# An antibody Fv against the transcriptional activator HlyU

The surface in question belongs to HlyU, a transcriptional activator from Hyphomicrobiales. It spans strands, an adjoining loop and a helical face, mixing charged side chains with aromatic and aliphatic ones.

Target: MSFLKSLFGRKEAKPAGPAGPLKSIEYKGFTIHATPFPEGGQQQLSGVIEKEIDGEMKSHRFIRADRFPGAEEAADFAIAKARQLIDEQGERLFK

Starting Fv: VH: DVKLVESGGGLVKLGGSLKLSCAASGFTFSSYDMSWVRQTPEKRLELVAVIYNDGDLPYYPDTVKGRFTISRDNAQNTLYLQMSSLKSEDTALYYCARDSSSAFNGYDYWGQGTTLTVSS VL: DVVMTQTPLSLPVSLGDQASISCRSSQSLQFSKNINLLHWYLQKPGQSPKLLIYKASNRASGVPDRFSGSGSGTDFTLKISRVEAEDLGVYFCSQKYLDPYTFGGGTKLEIK

Structure prediction before any mutation:
């Protein structure tokens, strides 16, 4: 990581810390944040889907019963499920 | 002891409606994702609908989307399937199935099923 | 949709025989290096399906060790080392990785 990337990282805010999303991707104009969290010694499947519509940021959070031994697996599954939700519902996610 | 008991099946005419129920006991119902899975007369198993424990948007395959609605009442430990615009292809034995609590581990408990017959 | 193809469709056996059932998926079911999201169910005559094997190789609670699952990606196998009468019925493979979740057509294990 270069010094310049570190400076721009502060302006772009932050590498995700433990409290932020573990992974984030763009998909069909939506932003997907994988947000697994600790639950009973495992990681609970959780994510947030966002899109700016008419100048307003819309978001949809989903939590699933699925639990994983590691946060990376939980995040990968959250992204996979978010893509399916977007394909199924599109902008209807926000109502 | 985990139990799932479906009810509400019967004979319905083409285009008709019917609501199925599944009574759950022996576990914390609100902590589990639930599904309806049907078995056709040819014995093929097909997913019908998925409902998540947090009340998020259900999933429906294209074969039933727009015609069926899955719902749950966590206070009554009951899963529902409201079916409308019924077609002959909907004739099947309908199972209530509990998703495993661990990492997509399949359906670990199934009810006995309730039969829907759609007649012309 | 992910197509699940089972072979054979019918598997006649004598009690005590080894049995082997194949399941092939039209798309990879490998989620990660060691995780394949392929499950096996047994439906005994007159009963509902019961989970037998999950994530390709893990036996569900109460399943005897004569049952074993293996495979990865698109090719999976269920083996029974010594068939007993209570093992008779229809075996289904299933995937819960890609929507919609799909099932194989079944393999009927029956006495010769």
């Amino acid at each position: 990581m270069s010094f310049l990337k570190s400076l721009f990282g502060r302006k772009e805010a932050k590498p995700a810390g433990p409290a932020g999303p573990l992974k984030s991707i763009e998909y069909k104009g939506f932003t997907i944040h994988a947000t697994p969290f600790p639950e009973g010694g495992q990681q609970q499947l959780s994510g947030v889907i966002e899109k700016e519509i008419d100048g307003e940021m819309k978001s949809h959070r989903f939590i699933r019963a699925d639990r994983f031994p590691g946060a990376e697996e939980a995040a990968d599954f959250a992204i996979a499920k978010a893509r399916q939700l977007i394909d199924e519902q599109g902008e209807r996610l926000f109502k | 002891d985990v139990k799932l008991v479906e009810s509400g099946g019967g004979l319905v005419k083409l285009g008709g409606s019917l609501k199925l129920s599944c009574a759950a006991s022996g576990f914390t119902f609100s902590s589990y994702d639930m599904s309806w899975v049907r078995q056709t007369p040819e014995k093929r198993l097909e997913l019908v609908a998925v409902i998540y424990n947090d009340g998020d948007l259900p999933y429906y395959p294209d074969t039933v989307k727009g015609r069926f609605t899955i719902s749950r009442d966590n206070a009554q430990n009951t899963l529902y399937l409201q079916m409308s615009s019924l077609k002959s292809e909907d004739t099947a034995l309908y199972y209530c199935a509990r998703d495993s609590s661990s990492a997509f581990n399949g359906y670990d408990y199934w009810g006995q099923g309730t039969t829907l017959t759609v007649s012309s | 949709d992910v197509v699940m193809t089972q072979t054979p469709l019918s598997l006649p056996v004598s009690l005590g025989d080894q049995a082997s059932i194949s399941c092939r998926s039209s798309q990879s079911l490998q989620f990660s290096k060691n995780i394949n999201l392929l499950h096996w169910y047994l439906q005994k005559p007159g009963q509902s399906p019961k989970l037998l094997i999950y994530k390709a190789s893990n036996r569900a609670s109460g399943v005897p060790d004569r049952f074993s699952g293996s495979g990865s990606g698109t090719d999976f196998t269920l083996k029974i080392s010594r068939v007993e009468a209570e093992d008779l019925g229809v075996y289904f493979c299933s995937q819960k990785y890609l929507d919609p979740y799909t099932f194989g057509g079944g393999t009927k294990l029956e006495i010769k």

Every structure and binding effect here comes from a computer prediction, not a measurement. Numbering is sequential along each chain, and residues marked heavy or light belong to the antibody. Each candidate is compared with the parent sequence, the best design up to that point.

## Heavy CDR1 and CDR2, with the light loops

Q: What happens with heavy D56G in CDR2 and light F31Y in CDR1?

A: The candidate is a poorer predicted binder. One swap removes a charge and frees the backbone, and the other adds a hydroxyl to a ring. Neither the starting design nor this one docks convincingly, so contacts cannot explain the drop.

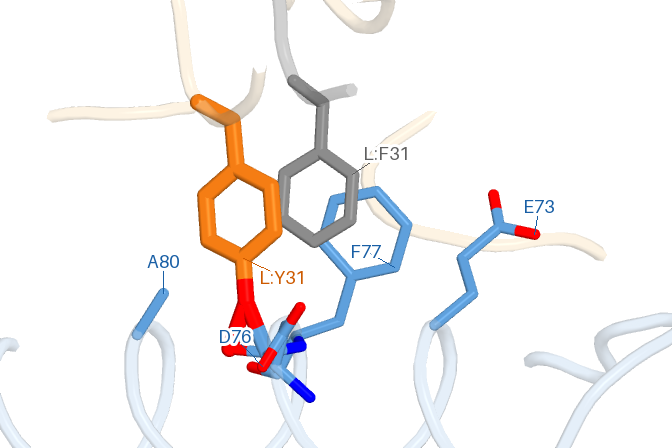
Light F31Y near target Glu73, Asp76 and Phe77, with the old side chain gray, the new one orange and the target's residues blue. Here and below, any dashes link polar atoms that lie close in one sampled model; the discussion ignores those that don't recur across predictions.

Q: How about heavy D33F in CDR1 with light Y97P in CDR3?

A: This too is a poorer predicted binder. An acid becomes a hydrophobic ring and a tyrosine becomes a rigid proline, but the placement remains too uncertain to interpret. The starting design stays the parent sequence.

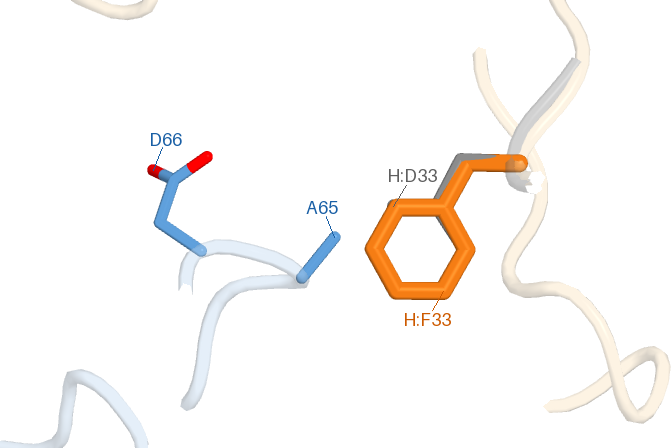
Heavy D33F near target Ala65 and Asp66, with the old binder laid onto the new pose.

Q: What do the adjacent CDR2 swaps heavy L57T and P58A do?

A: They give a far better predicted binder, and both are carried forward. The Fv now has a credible pose. Heavy Thr57 hydrogen-bonds to target His60 and rests against Phe62 and Leu85, while the backbone of heavy Ala58 bonds to target Gln89.

Threonine offers both a hydroxyl and a methyl group, which seems to suit this partly polar, partly greasy spot. Removing proline also frees a backbone NH and may let the loop settle. Either swap, or both, could account for the gain.

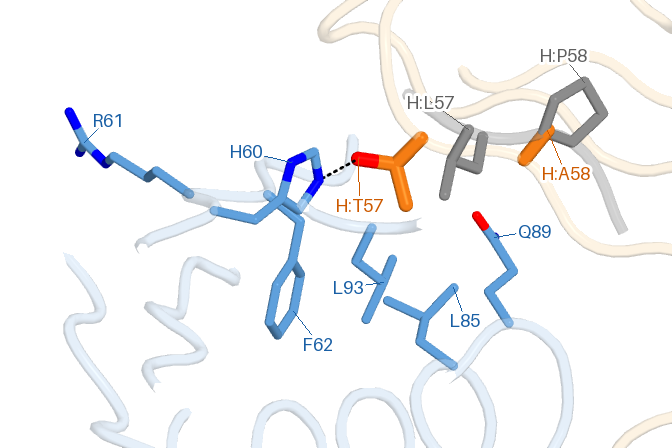
Heavy L57T and P58A beside target His60, Phe62, Leu85 and Gln89.

## Heavy CDR3 and light CDR1

Q: What follows from heavy F104I in CDR3 and light K33N in CDR1?

A: The result is a comparable predicted binder, and the parent sequence stands. Heavy Phe104 lies against target Phe68 and Phe77, whereas the isoleucine finds no lasting partner here. Heavy Ser101 also loses its backbone bond to target Arg67, and heavy Ala103 leaves Phe68. Light position 33 has no stable contact either way. These losses cost surprisingly little.

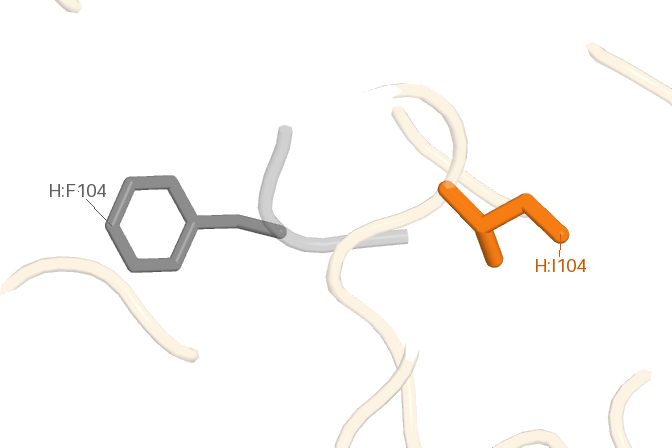
Heavy F104I, with the old binder laid onto the new pose and no target residue near enough to draw.

Q: And heavy S102I in CDR3 with light L37F in CDR1?

A: This pair makes a poorer predicted binder. Light Phe37 meets target Phe77 just as the leucine does. Heavy Ser102 grazes target Arg67, but the isoleucine makes no consistent contact, and the backbone bond from heavy Ser101 to Arg67 disappears. The branched side chain may disturb the loop, though the light swap could also contribute.

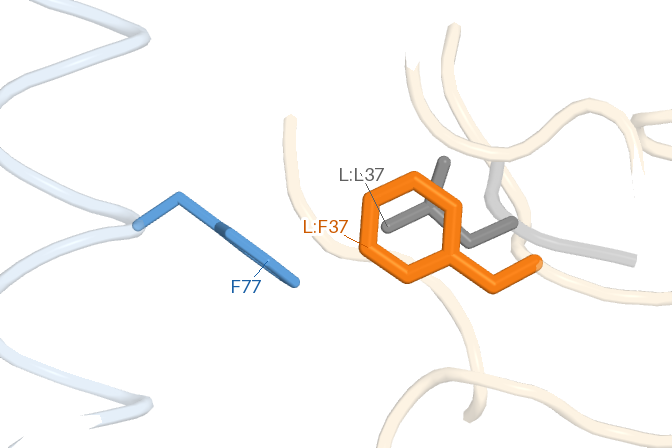
Light L37F next to target Phe77.

Q: What if heavy S101P and F104I are combined in CDR3?

A: The candidate is an equally good predicted binder, so neither swap is adopted. Heavy Pro101 preserves serine's backbone bond to target Arg67, presumably through its carbonyl. This time heavy Ile104 reaches target Phe68 and Phe77 and also Asp66, so an aliphatic group can occupy the aromatic ring's site.

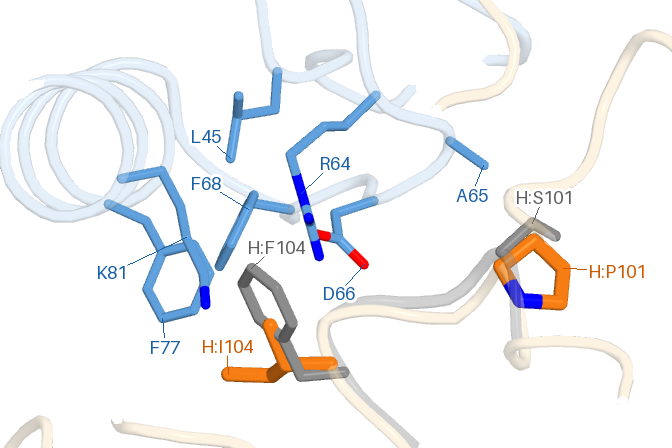
Heavy F104I and S101P near target Asp66, Phe68 and Phe77.

Q: How do heavy D99Y and S102D, both in CDR3, fare?

A: Together they make a far poorer predicted binder. Heavy Asp99 sits near the similarly charged target Asp66, and tyrosine replaces that apparent repulsion with packing. Heavy Asp102, like the serine, only skims target Arg67, and the backbone of heavy Asp56 gains a bond to target Lys95. These contacts do not explain the fall. The original residues may help shape the loop.

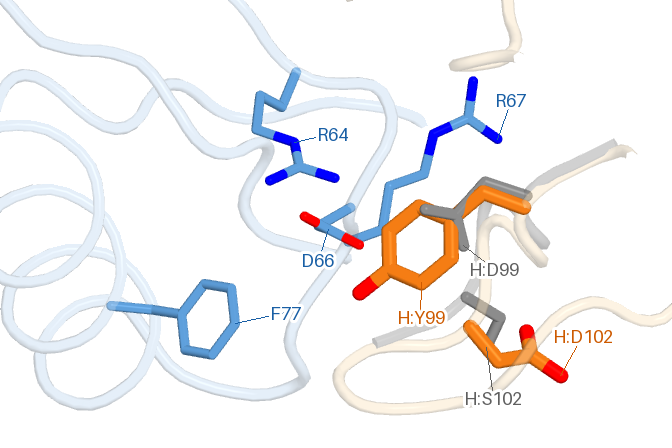
Heavy D99Y and S102D near target Arg64, Asp66 and Arg67.

## Heavy CDR2 and CDR3

Q: What comes of heavy N53L in CDR2 with heavy S101P in CDR3?

A: A better predicted binder results, and both swaps enter the parent sequence. Heavy Asn53 touches only target Ala65, while leucine extends along Ile63, Arg64 and Ala65. Heavy Pro101 retains the backbone bond to target Arg67, although heavy Asp54 gives up its packing and backbone-to-backbone bond with target Ile63. The wider nonpolar contact is a plausible source of the gain, but leucine is not tested alone.

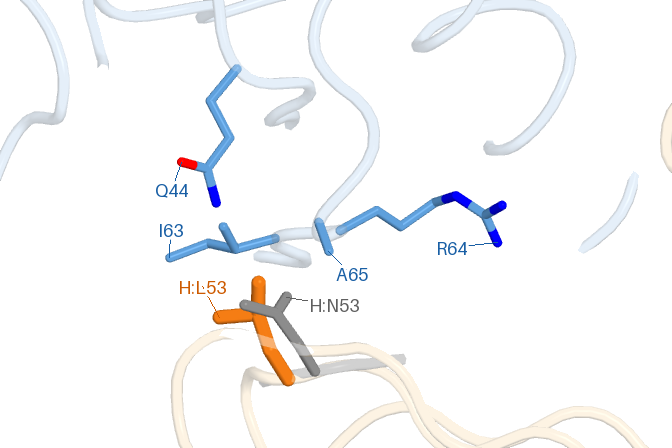
Heavy N53L against target Ile63, Arg64 and Ala65.

Q: What about heavy T57H and Y59K in CDR2?

A: The candidate is a far poorer predicted binder. Heavy His57 touches target His60 but lacks threonine's hydrogen bond and its contacts with Phe62 and Leu85. Heavy Lys59 forms a salt bridge with target Glu88, where the tyrosine simply packs. Meanwhile heavy Tyr52 loses target Phe62, Ile63 and its bond to Arg64. The new charge pair apparently cannot offset a poorer fit along the strand.

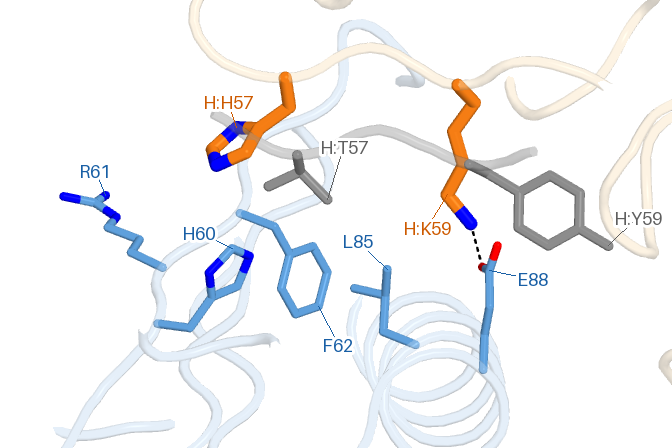
Heavy T57H and Y59K near target His60, Phe62, Leu85 and Glu88.

Q: What happens with heavy T57L in CDR2 and heavy F104L in CDR3?

A: This is also a far poorer predicted binder. Heavy Leu57 touches target His60 and Leu85, but has no hydroxyl for bonding and misses Phe62. Heavy Tyr52 slips off target Phe62 and Ile63, and heavy Asp33 off Arg64. New links from heavy Lys65 to target Glu88 and from light Tyr97 to target Gln84 do not compensate.

Heavy Leu104 keeps target Phe68 and Phe77 and adds Asp66, so suspicion falls on position 57, where both larger replacements coincide with a displaced heavy Tyr52.

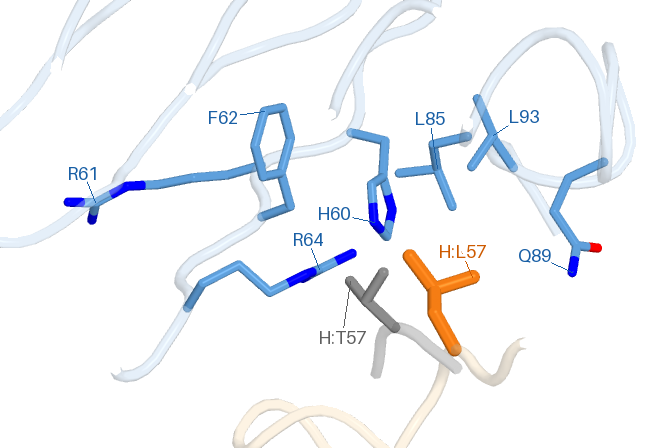
Heavy T57L near target His60, Phe62 and Leu85.

## The heavy loops and light CDR3

Q: How does heavy D33S in CDR1 do alongside light D99I in CDR3?

A: The pair yields a far poorer predicted binder that no longer docks reliably. In the parent sequence, heavy Asp33 lies against target Arg64 and Ala65 and bonds to the Ala65 backbone, despite the nearby acid Asp66. Light Asp99 forms a salt bridge with target Lys81 and touches Gln84. Both swaps remove an acid beside a basic target residue, and either loss might unseat the Fv.

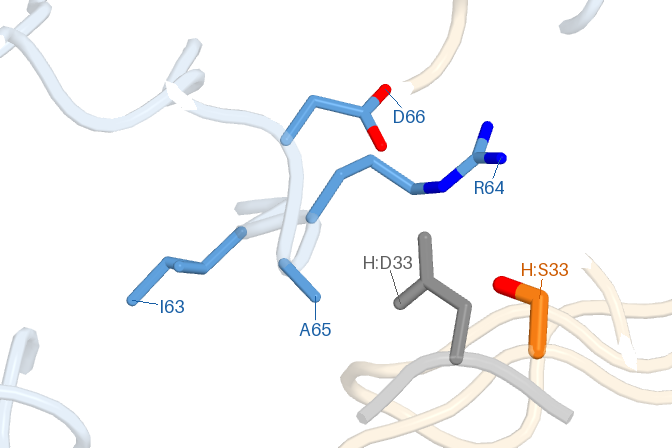
Heavy D33S near target Arg64, Ala65 and Asp66.

Q: And heavy D33W in CDR1 with light Y101E in CDR3?

A: Again the candidate is a far poorer predicted binder with an uncertain pose. Tryptophan may be too bulky for the place heavy Asp33 fills against the target loop. Light Tyr101 hydrogen-bonds to target Arg64, and although glutamate could in principle pair with arginine, nothing here shows that it does.

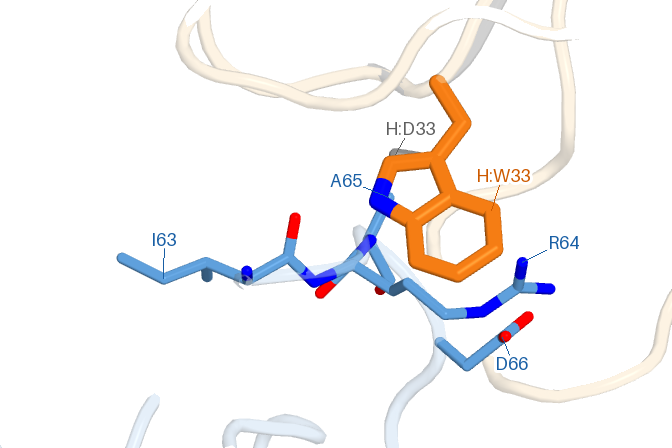
Heavy D33W near target Arg64, Ala65 and Asp66, with the variant laid onto the earlier design's pose.

Q: What is the effect of heavy F104K and light Y101N, one in each CDR3?

A: The candidate is about as good a predicted binder as the parent sequence, which is retained. Heavy Lys104 gives up the contacts with target Phe68 and Phe77, and light Asn101 loses the bond to target Arg64. Light Lys96 also comes near that arginine's positive charge. The contacts would suggest a decline, so neither original ring appears essential.

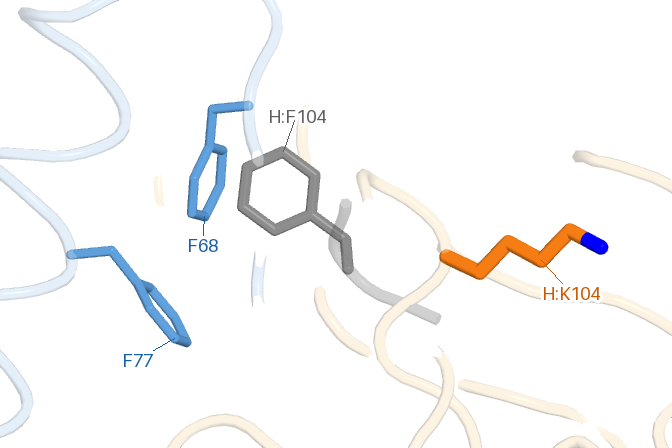
Heavy F104K near target Phe68 and Phe77.

## Across the heavy-chain loops

Q: What do two tryptophans do, heavy S31W in CDR1 and heavy L53W in CDR2?

A: They give a poorer predicted binder. Heavy Trp31 brushes target Ala65, as the serine does, and also Arg67. Heavy Trp53 keeps leucine's partners, reaches target Pro15 and adds a backbone bond to Ile63. Heavy Asp54 regains its earlier hold on Ile63, and heavy Asp56 pairs with target Lys11.

Heavy Tyr52, however, loses its bond to target Arg64. That loss, or the strain of fitting large rings, may outweigh the added contacts.

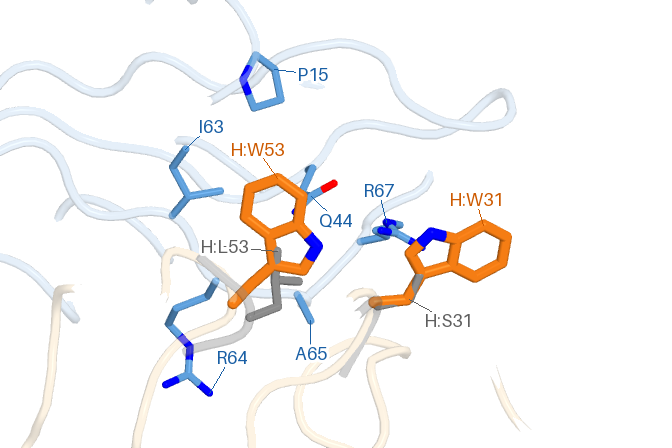
Heavy L53W and S31W near target Pro15, Ile63, Arg64, Ala65 and Arg67, with the old binder laid onto the new pose.

Q: How about heavy Y52S in CDR2 with heavy S102L in CDR3?

A: The outcome is a far poorer predicted binder. Heavy Tyr52 covers target Phe62, Ile63 and Arg64 and hydrogen-bonds to the arginine, while serine hardly reaches Ile63 and Arg64. Heavy Asp54 loses a bond to the target's Ile63 backbone, heavy Thr57 leaves Phe62, and light Tyr97 loses its bond to target Lys81. Heavy Leu102 merely skims target Gln42 and Arg67. The missing ring is the likelier cause, as it seems to support its neighbours.

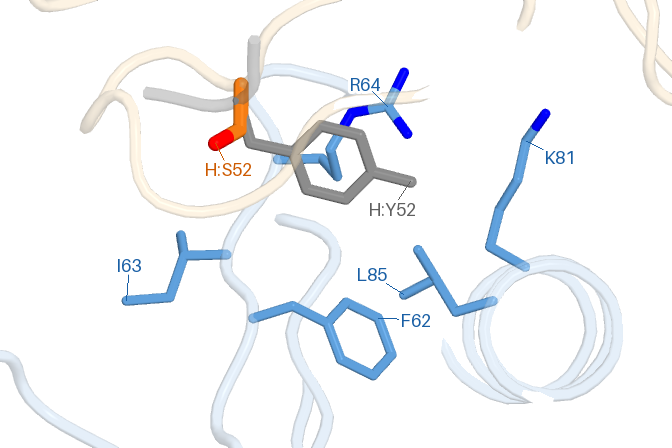
Heavy Y52S near target Phe62, Ile63 and Arg64.

Q: What results from heavy D33N in CDR1 and heavy Y59L in CDR2?

A: This is a far poorer predicted binder. Heavy Asn33 keeps aspartate's contacts and turns the apparent repulsion with target Asp66 into a hydrogen bond. Heavy Leu59 touches target Leu85 in place of Glu88, which pairs with heavy Lys65. The contacts offer no clear explanation, though the acid's charge or the tyrosine's broad ring may matter more than they reveal.

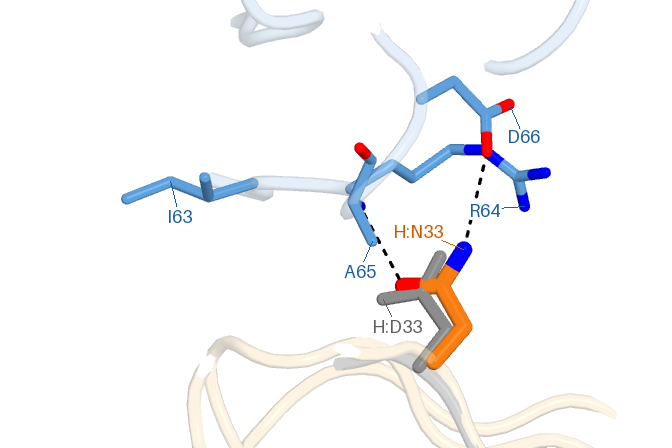
Heavy D33N beside target Arg64, Ala65 and Asp66.

Q: What happens when heavy F104I joins light L98F, one in each CDR3?

A: The candidate is a better predicted binder, and both swaps are kept. Heavy Ile104 retains phenylalanine's partners, target Phe68 and Phe77, and adds packing and a backbone bond with Asp66, while heavy Ala103 leaves Phe68. Light Phe98 only grazes target Gln84, as the leucine does. Earlier candidates with F104I merely match their parent sequence, so the gain may depend on light Phe98 or on the swaps adopted since.

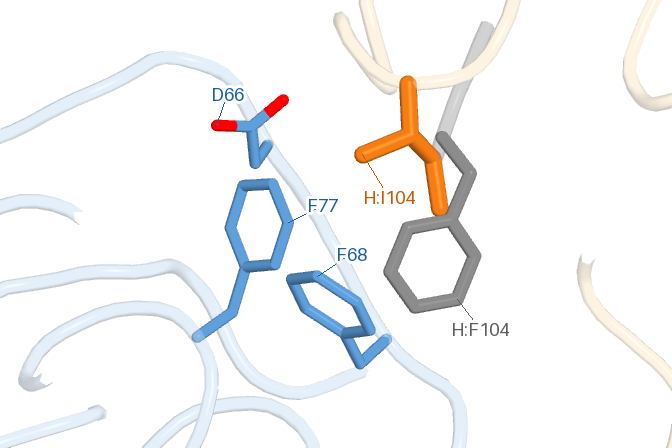
Heavy F104I against target Asp66, Phe68 and Phe77.

## The whole interface

The best design carries heavy N53L, L57T, P58A, S101P and F104I with light L98F. It is a far better predicted binder than the start and has a confidently modelled interface.

Final Fv: VH: DVKLVESGGGLVKLGGSLKLSCAASGFTFSSYDMSWVRQTPEKRLELVAVIYLDGDTAYYPDTVKGRFTISRDNAQNTLYLQMSSLKSEDTALYYCARDSPSAINGYDYWGQGTTLTVSS VL: DVVMTQTPLSLPVSLGDQASISCRSSQSLQFSKNINLLHWYLQKPGQSPKLLIYKASNRASGVPDRFSGSGSGTDFTLKISRVEAEDLGVYFCSQKYFDPYTFGGGTKLEIK

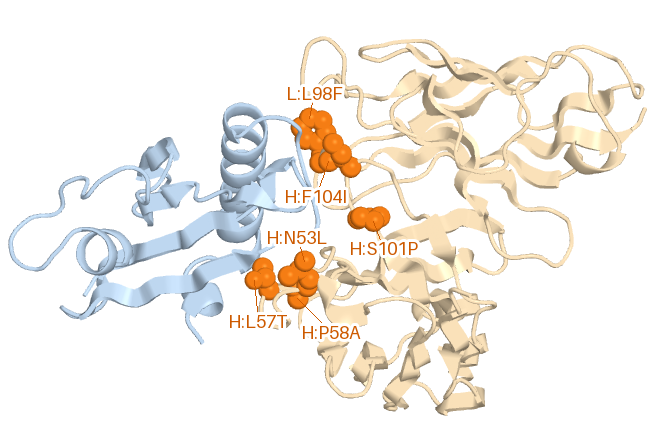
The final complex, with the target pale blue, the binder pale orange and side chains that differ from the start as orange spheres.

The predictions favor a close fit of heavy CDR2 along target His60 to Ala65. That means a hydrogen-bonding aromatic ring at heavy 52, a medium nonpolar side chain at heavy 53, and a small hydroxyl-bearing one at heavy 57. Alanine at heavy 58 bonds to target Gln89 through its backbone, and tyrosine at heavy 59 rests on Glu88. Beside target Arg64 and Ala65, aspartate remains the choice at heavy 33.

On the helical face, the favored design sets light Phe31, Leu37 and Tyr97 around target Phe77, with light Ser32 bonding to Glu73 and light Asp99 pairing with Lys81. Heavy 104 is more tolerant, with isoleucine fitting against target Asp66, Phe68 and Phe77.

Since swaps come in pairs, the cautions are inferences. The predictions argue against enlarging heavy Thr57 or Ser102, shrinking heavy Tyr52, and replacing heavy Asp33 or Asp99 just because target Asp66 is close. Extra bulk or a new salt bridge is not favored when it comes with a looser fit of heavy Tyr52.